User: The target is the bacterial Imm33-like domain-containing protein.

Target sequence: MNTVTAQIALCQQYGAAYVPSNEQLKVGLSRSVAEGVRPIHGVRYAPEADTTGWYIWAGEFSLADDFFQPVHLAHLTAWAPQVQPYLGLGPGWRFILDPEEDYVDVWFDDSLGVLT

Starting minibinder: SEEERRRREEEFERTPAYRVVRSAVLNLIPPSPRELKYYIKKAGLSAEEVFGALARLVVIELRRRRGDPAALRELARRVREAAPLLREAVEAAQ

Predicted complex (target, then binder):
Amino acid sequence: MNTVTAQIALCQQYGAAYVPSNEQLKVGLSRSVAEGVRPIHGVRYAPEADTTGWYIWAGEFSLADDFFQPVHLAHLTAWAPQVQPYLGLGPGWRFILDPEEDYVDVWFDDSLGVLT
Amino acid sequence: SEEERRRREEEFERTPAYRVVRSAVLNLIPPSPRELKYYIKKAGLSAEEVFGALARLVVIELRRRRGDPAALRELARRVREAAPLLREAVEAAQ
């Protein structure tokens, strides 16, 4: 199944509109994702400038100024291909994944104040 | 002593209970009850452990923010918002 087809199917499963993420745009990514830390969290805000709106981190959240690094989306999918089907979810959507525990939760978070 | 207090705080800050309540109170991106539930279940934490850790975190943060009224008001707001999320997560994790 190709990436777009999988993303659309996942959006249909959760009742979400499909909002593609351009691979040339940026995400905020924690180093822990590339290090293989679990679980992986994602939240999508409204895109601005050169971003997809995605912030992705693994394990413990940090307030360090350099916790999130701006990287192109393609690097995220190379390091953590398990997140790829979820990247079509639009602003306001969140997920937590732990593939080794077979754990997935996906939801829309009204508290983010995002309009789709 | 001051040295003993610092050592005990460092030990506490390594516990799973601290990490859960710290995330709820201090994270820039607030966790949902769904995310809190995951960590509570993974670590096998009881309600007593979670809310005991919350109380202890508040004591530490009040001391660190002493003399800064704006920081104290912000802490109070964050704790007020975090407590019901932690309660929901603890109940869901049982």
């Amino acid at each position: 199944m190709n990436t777009v087809t999988a993303q659309i199917a996942l959006c249909q499963q959760y009742g979400a509109a499909y909002v593609p993420s351009n691979e040339q745009l940026k995400v905020g990514l924690s180093r822990s994702v590339a290090e293989g830390v679990r679980p992986i969290h994602g939240v999508r805000y409204a895109p601005e400038a050169d971003t997809t709106g995605w912030y992705i981190w693994a394990g413990e959240f940090s307030l360090a100024d350099d916790f999130f690094q701006p990287v192109h989306l393609a690097h995220l999918t190379a390091w953590a291909p398990q997140v790829q089907p979820y990247l079509g979810l639009g602003p306001g959507w969140r997920f937590i994944l732990d593939p080794e525990e077979d754990y997935v939760d996906v939801w829309f978070d009204d508290s983010l104040g995002v309009l789709t | 002593s001051e040295e003993e207090r610092r050592r005990r705080e460092e030990e506490f800050e390594r516990t799973p209970a601290y990490r859960v309540v710290r995330s709820a109170v201090l994270n820039l991106i607030p966790p949902s009850p769904r995310e809190l539930k995951y960590y509570i279940k993974k670590a096998g934490l009881s309600a007593e452990e979670v809310f005991g850790a919350l109380a202890r975190l508040v004591v530490i943060e009040l001391r660190r923010r002493r003399g800064d009224p704006a920081a104290l008001r912000e802490l109070a707001r964050r704790v007020r918002e975090a407590a019901p999320l932690l309660r929901e997560a603890v109940e869901a994790a049982q």

Advisor: Every structure and effect here comes from a model's prediction of the interface, not from measurement.

User: What does the binder swap E35->D do?

Advisor: In helix 3, E35 hydrogen-bonds to target H41, lies against H41 and W107, and forms a salt bridge with R94. The swap is predicted to be advantageous, making this design the incumbent, the one to build on and beat. D35 keeps only the salt bridge, while binder P30 gains target L112 and binder R34 stops packing against target D105. The shorter acid may let the binder settle differently.

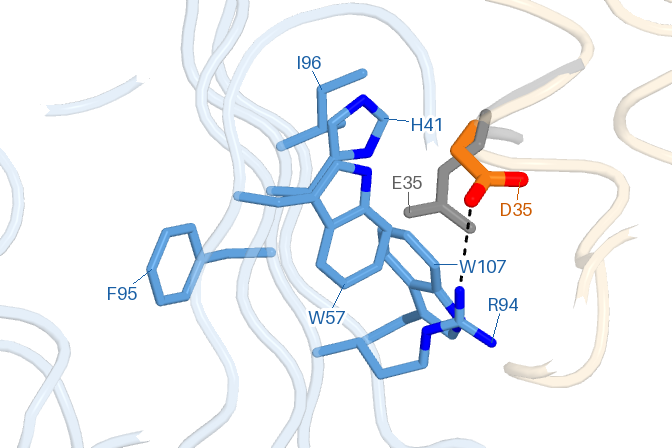
E35->D is shown near target H41, R94 and W107, with the old side chain gray, the new one orange and target residues blue. The close-ups each come from a single predicted structure, whose polar contacts are dashed; the text counts only contacts that most of the models share.

User: What about R22->M in helix 2?

Advisor: R22 hydrogen-bonds to the backbone of target F61. Replacing it is predicted to be damaging. M22 finds no lasting partner, probably because its side chain cannot donate that bond, and binder Y38 loses target I96.

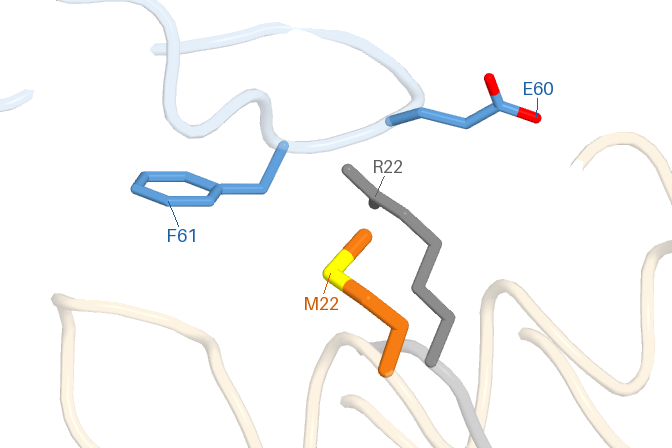
R22->M is shown with target E60 and F61.

User: And S32->V together with R34->K?

Advisor: Both touch target W107, loop residue S32 with a hydrogen bond, and R34 in helix 3 also pairs with target D105. The combination is predicted to be severely damaging. The binder has no reliable placement, and this design cannot apportion blame between the swaps.

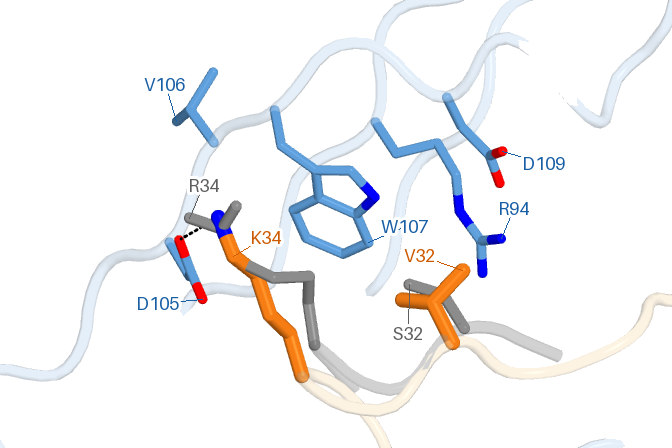
S32->V and R34->K appear near target D105 and W107.

User: How does R34->E fare?

Advisor: This reverses the charge that faces target D105 beside W107. It is predicted to be highly damaging. The binding geometry becomes uncertain, but repulsion between two acids is a plausible cause.

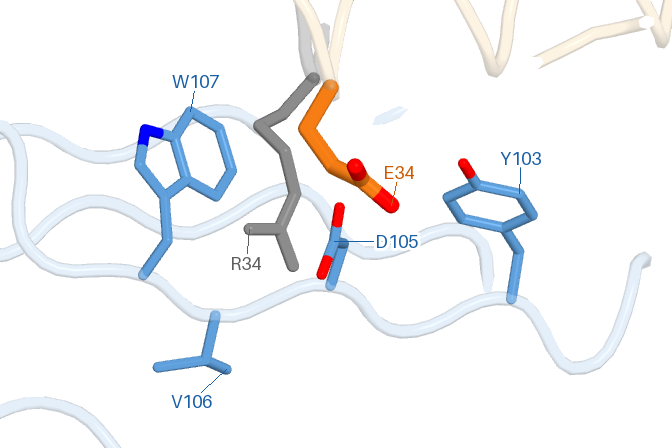
R34->E is laid onto the earlier design's pose beside target D105 and W107.

User: What happens with N27->P?

Advisor: N27, in the binder's loop, rests against target F61. Proline is predicted to be damaging. It holds no steady contact, although binder D35 gains target W107. Its ring may restrict the loop's shape.

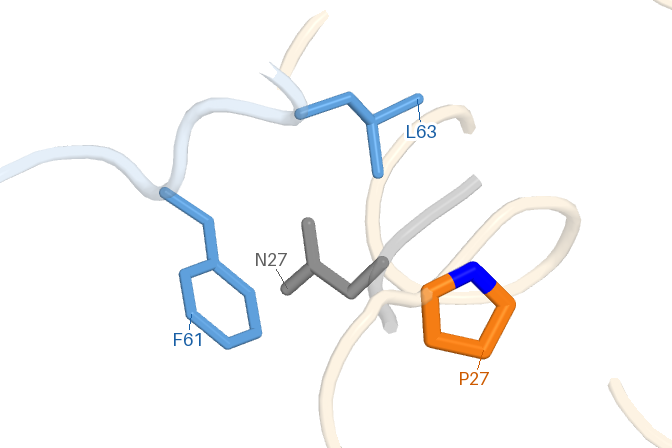
N27->P is shown with target F61 and L63.

User: And K37->R in helix 3?

Advisor: K37 only grazes target Y103 and D105. The swap is predicted to be damaging despite keeping the charge. No dependable arrangement emerges, so contacts cannot explain why.

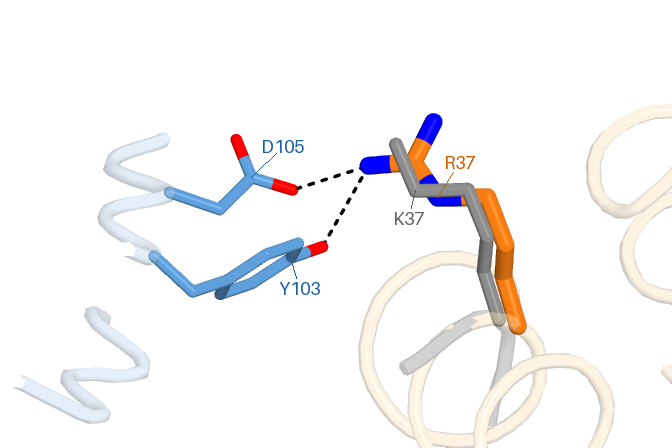
K37->R appears beside target Y103 and D105.

User: What does S32->A do?

Advisor: S32 sits against target W107 and hydrogen-bonds to it. Alanine is predicted to be severely damaging, leaving the binder's position unclear. Since only a hydroxyl is removed, that group probably secures the contact or shapes the loop.

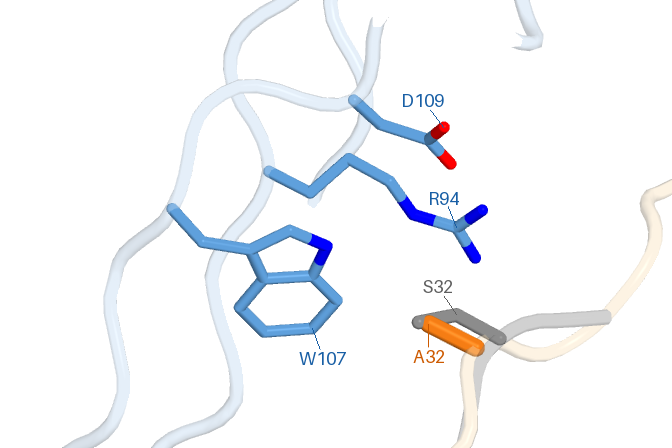
S32->A is shown with target R94, W107 and D109.

User: How about L28->V in the loop?

Advisor: L28 touches target F61 and L63. Valine is predicted to be advantageous and joins D35 in the incumbent. It keeps both partners, while binder D35 gains packing with target H41 and W107. A compact hydrophobic residue may let the neighboring helix seat better.

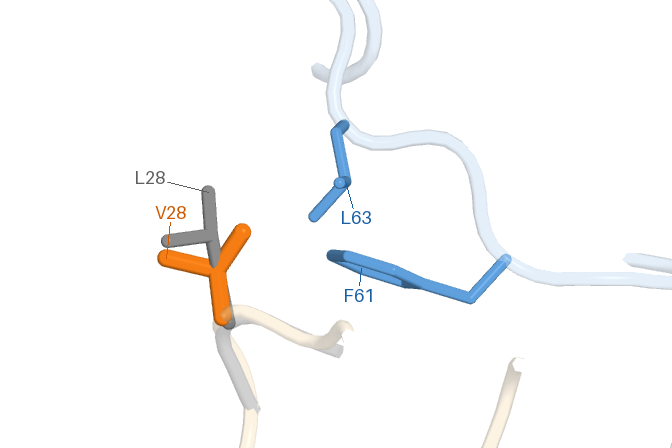
L28->V appears beside target F61 and L63.

User: What about K37->F?

Advisor: In the incumbent, K37 forms a salt bridge with target D105. The swap is predicted to be advantageous and is carried forward. F37 merely brushes target Y103, while binder L26 gains target L63. An aromatic ring may suit this edge better than a flexible positive side chain, though so light a contact explains little.

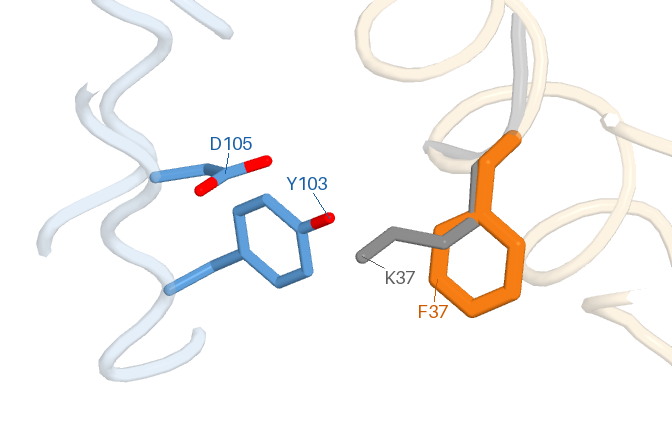
K37->F is shown with target Y103 and D105.

User: And Y38->Q with Y39->Q, both in helix 3?

Advisor: Binder Y38 nestles among target P39, I96, D98 and Y103, hydrogen-bonding to D98. Binder Y39 covers target P39 and H41, hydrogen-bonding to H41 and the G59 backbone. Losing both is predicted to be highly damaging, with no trustworthy placement. Glutamine presumably cannot replace the rings' broad surfaces, but neither swap is tested alone.

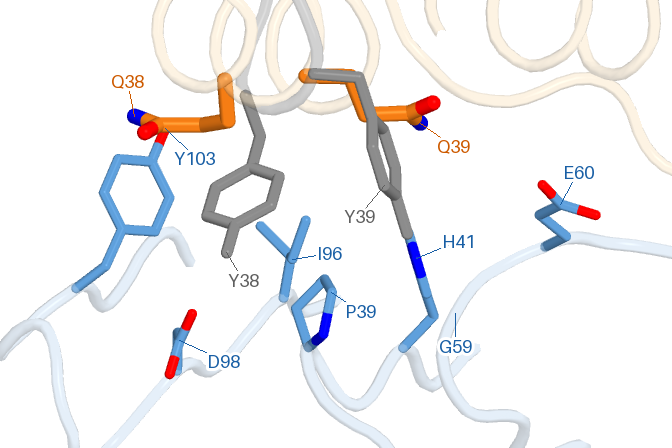
Y38->Q and Y39->Q are laid onto the earlier design's pose near target P39, H41, I96 and D98.

User: What does D35->E do at this point?

Advisor: D35 now packs against target H41 and W107, hydrogen-bonds to H41 and pairs with R94. Restoring glutamate is predicted to be severely damaging. E35 keeps all these contacts and adds target I96, and binder R22 and R34 also gain contacts, while binder P30 loses target L112. The longer acid may shift the binder, but the contacts do not explain so large a setback.

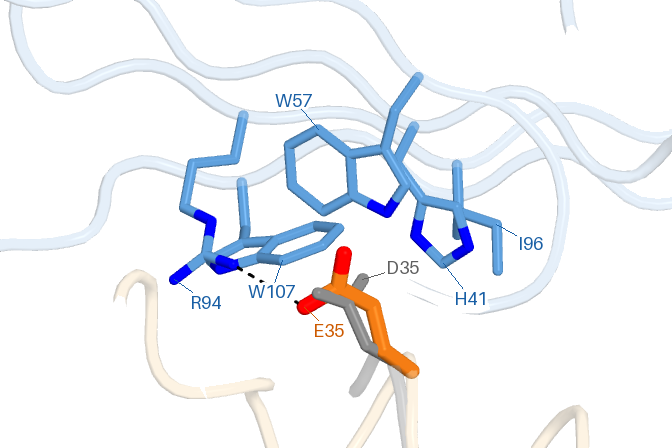
D35->E appears among target H41, R94, I96 and W107.

User: How does A83->L fare?

Advisor: A83 lies in helix 5, without a stable target contact. Leucine is predicted to be damaging. It has no target partner either, yet binder D35 loses target W107, suggesting an indirect effect through the binder's fold.

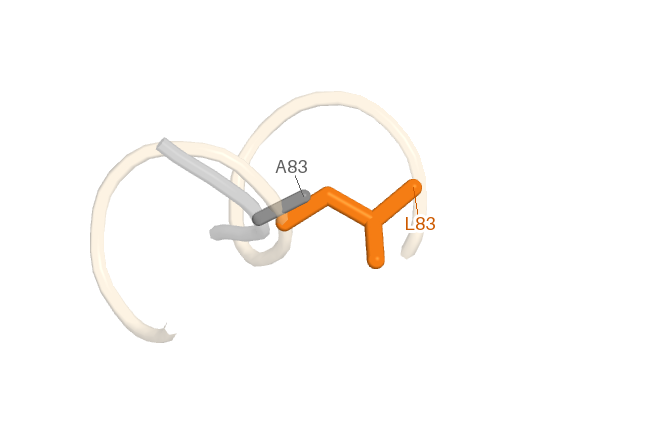
A83->L is shown with no target residue near enough to draw.

User: And R19->N in helix 2?

Advisor: R19 lies against target E60 and forms a salt bridge with it. This swap is predicted to be damaging. N19 still touches E60 but lacks the charge pairing, the likely cost. Binder D35 also loses its hydrogen bond to target H41.

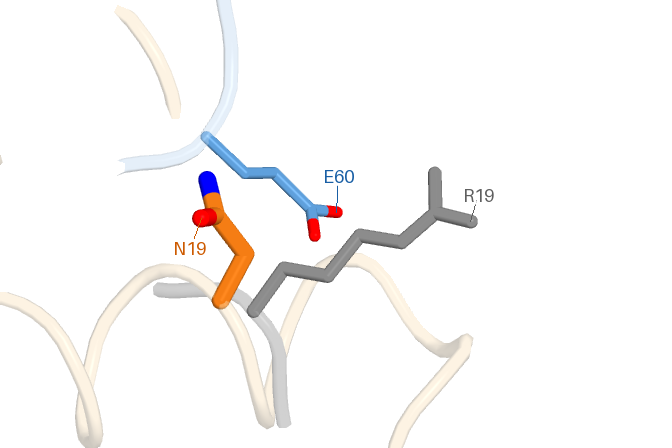
R19->N appears beside target E60.

User: What happens with D35->V?

Advisor: D35 engages target H41, R94 and W107. Valine is predicted to be highly damaging. Of those partners only W107 remains, probably because a nonpolar side chain can supply neither the hydrogen bond nor the salt bridge.

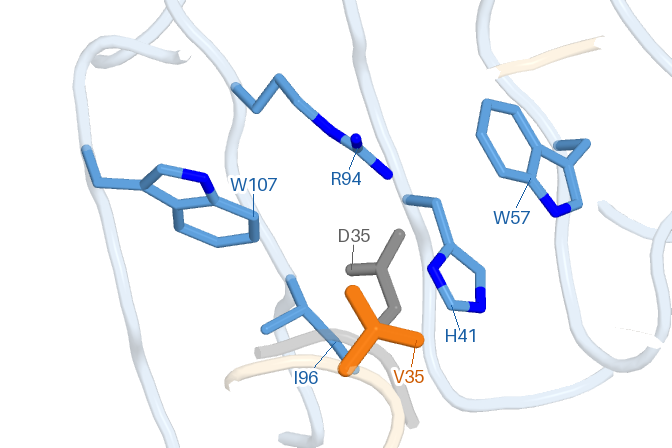
D35->V is shown with target H41, R94 and W107.

User: What about L26->S in helix 2?

Advisor: L26 leans on target L63. Serine is predicted to be damaging. It touches target F61 instead, apparently a poor exchange for hydrophobic contact between two leucines.

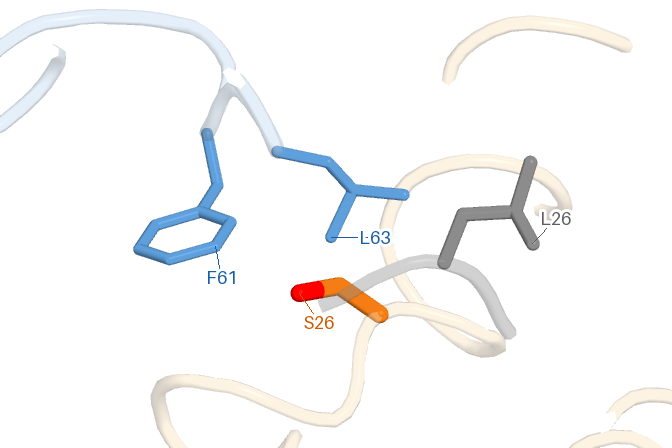
L26->S appears near target F61 and L63.

User: And K42->R in helix 3?

Advisor: K42 scarcely reaches target E101. Arginine is predicted to be tolerated, with essentially no change, so the incumbent keeps lysine. R42 packs against E101 and forms a salt bridge, but competition from water may leave little net benefit.

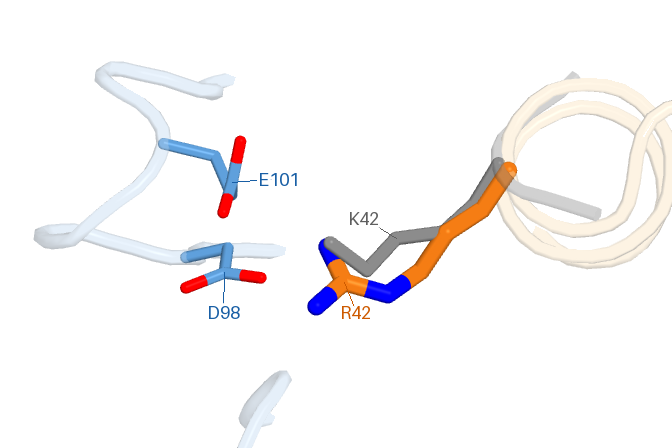
K42->R is shown with target D98 and E101.

User: How does D35->E fare together with S46->T?

Advisor: D35 contacts target H41, R94 and W107, while loop residue S46 has no regular target partner. The pair is predicted to be advantageous, and both enter the incumbent. E35 keeps those contacts and adds target I96, whereas T46 gains none. Binder R19 and R22 now meet target F61, and binder S23 meets target E60. Meanwhile, binder V28 and I29 leave F61, and binder L26 leaves target L63.

Because D35->E alone is predicted to be severely damaging on the same incumbent, T46 appears to change how glutamate is accommodated, perhaps through loop shape. S46->T is not tested by itself.

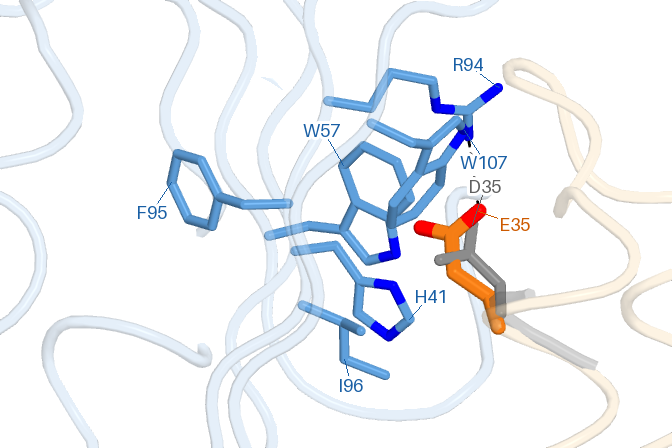
D35->E is shown among target H41, R94, I96 and W107.

User: What does R22->M do on this incumbent?

Advisor: R22 now rests on target F61. Here methionine is predicted to be severely damaging. It only skims F61, and binder V28 loses target A64. Both designs with this swap suggest that arginine helps hold this target loop.

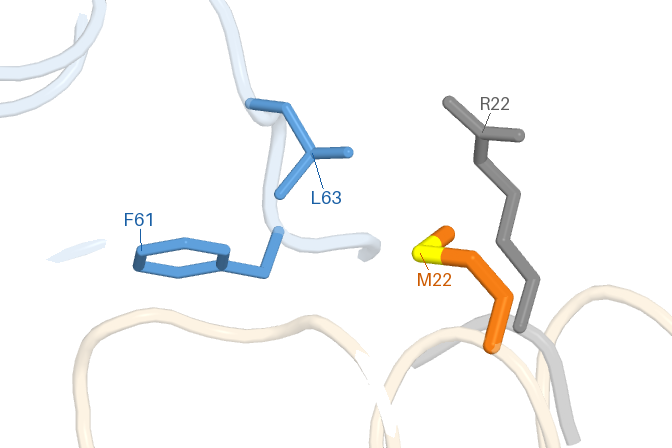
R22->M appears beside target F61 and L63.

User: And F37->K?

Advisor: F37 makes only glancing contact with target Y103. Returning to lysine is predicted to be highly damaging, and the binder can no longer be placed reliably. This supports a preference for phenylalanine, possibly through the binder's own stability, although the contacts do not establish why.

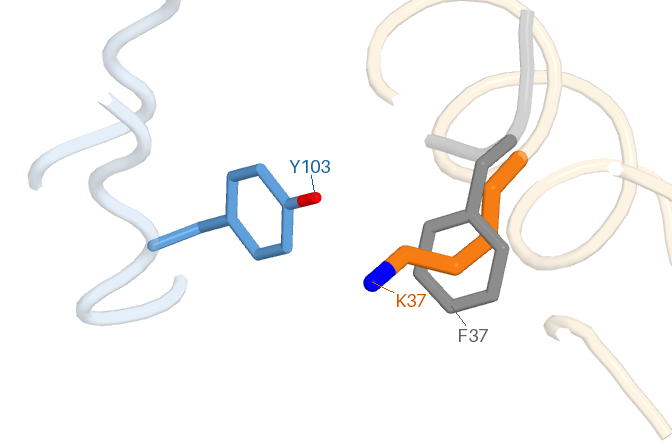
F37->K is shown beside target Y103.

User: Which design comes out best overall?

Advisor: The incumbent carrying L28->V, K37->F and S46->T does, with position 35 back at its original glutamate. Relative to the start, that combination is predicted to be strongly advantageous, and its interface is modelled with confidence.

Final sequence: SEEERRRREEEFERTPAYRVVRSAVLNVIPPSPRELFYYIKKAGLTAEEVFGALARLVVIELRRRRGDPAALRELARRVREAAPLLREAVEAAQ

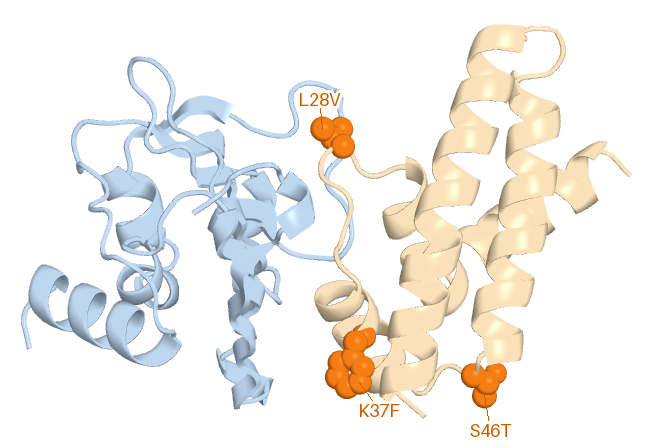
The whole final complex shows the target in pale blue, the binder in pale orange and side chains that differ from the start as orange spheres.

User: What does this target want from a binder?

Advisor: The predictions favor a helix that brings matched charges and aromatic rings to the target's strands. Binder position 34 suits arginine, facing target D105 and W107. Position 35 calls for an acid beside target H41 and R94, with its best length depending on the rest of the binder. Tyrosines at 38 and 39 cover target P39, H41, I96 and Y103 while supplying hydrogen bonds. Phenylalanine is favored at 37, and either lysine or arginine serves at 42, near target E101.

Along the target loop from E60 to A64, the predictions favor binder arginines at 19 and 22, leucine over serine at 26, asparagine at 27 and valine at 28. Binder I29, never swapped, lies against the hydrophobic target residues V43, Y55, W57 and F68, and serine is favored at 32 beside target W107.

They argue against removing that serine's hydroxyl, reversing the charge at 34, putting valine at 35 or proline at 27, and trading both tyrosines for glutamine. Positions away from the target matter too: alanine is preferred to leucine at 83, and threonine at 46 is favored alongside E35.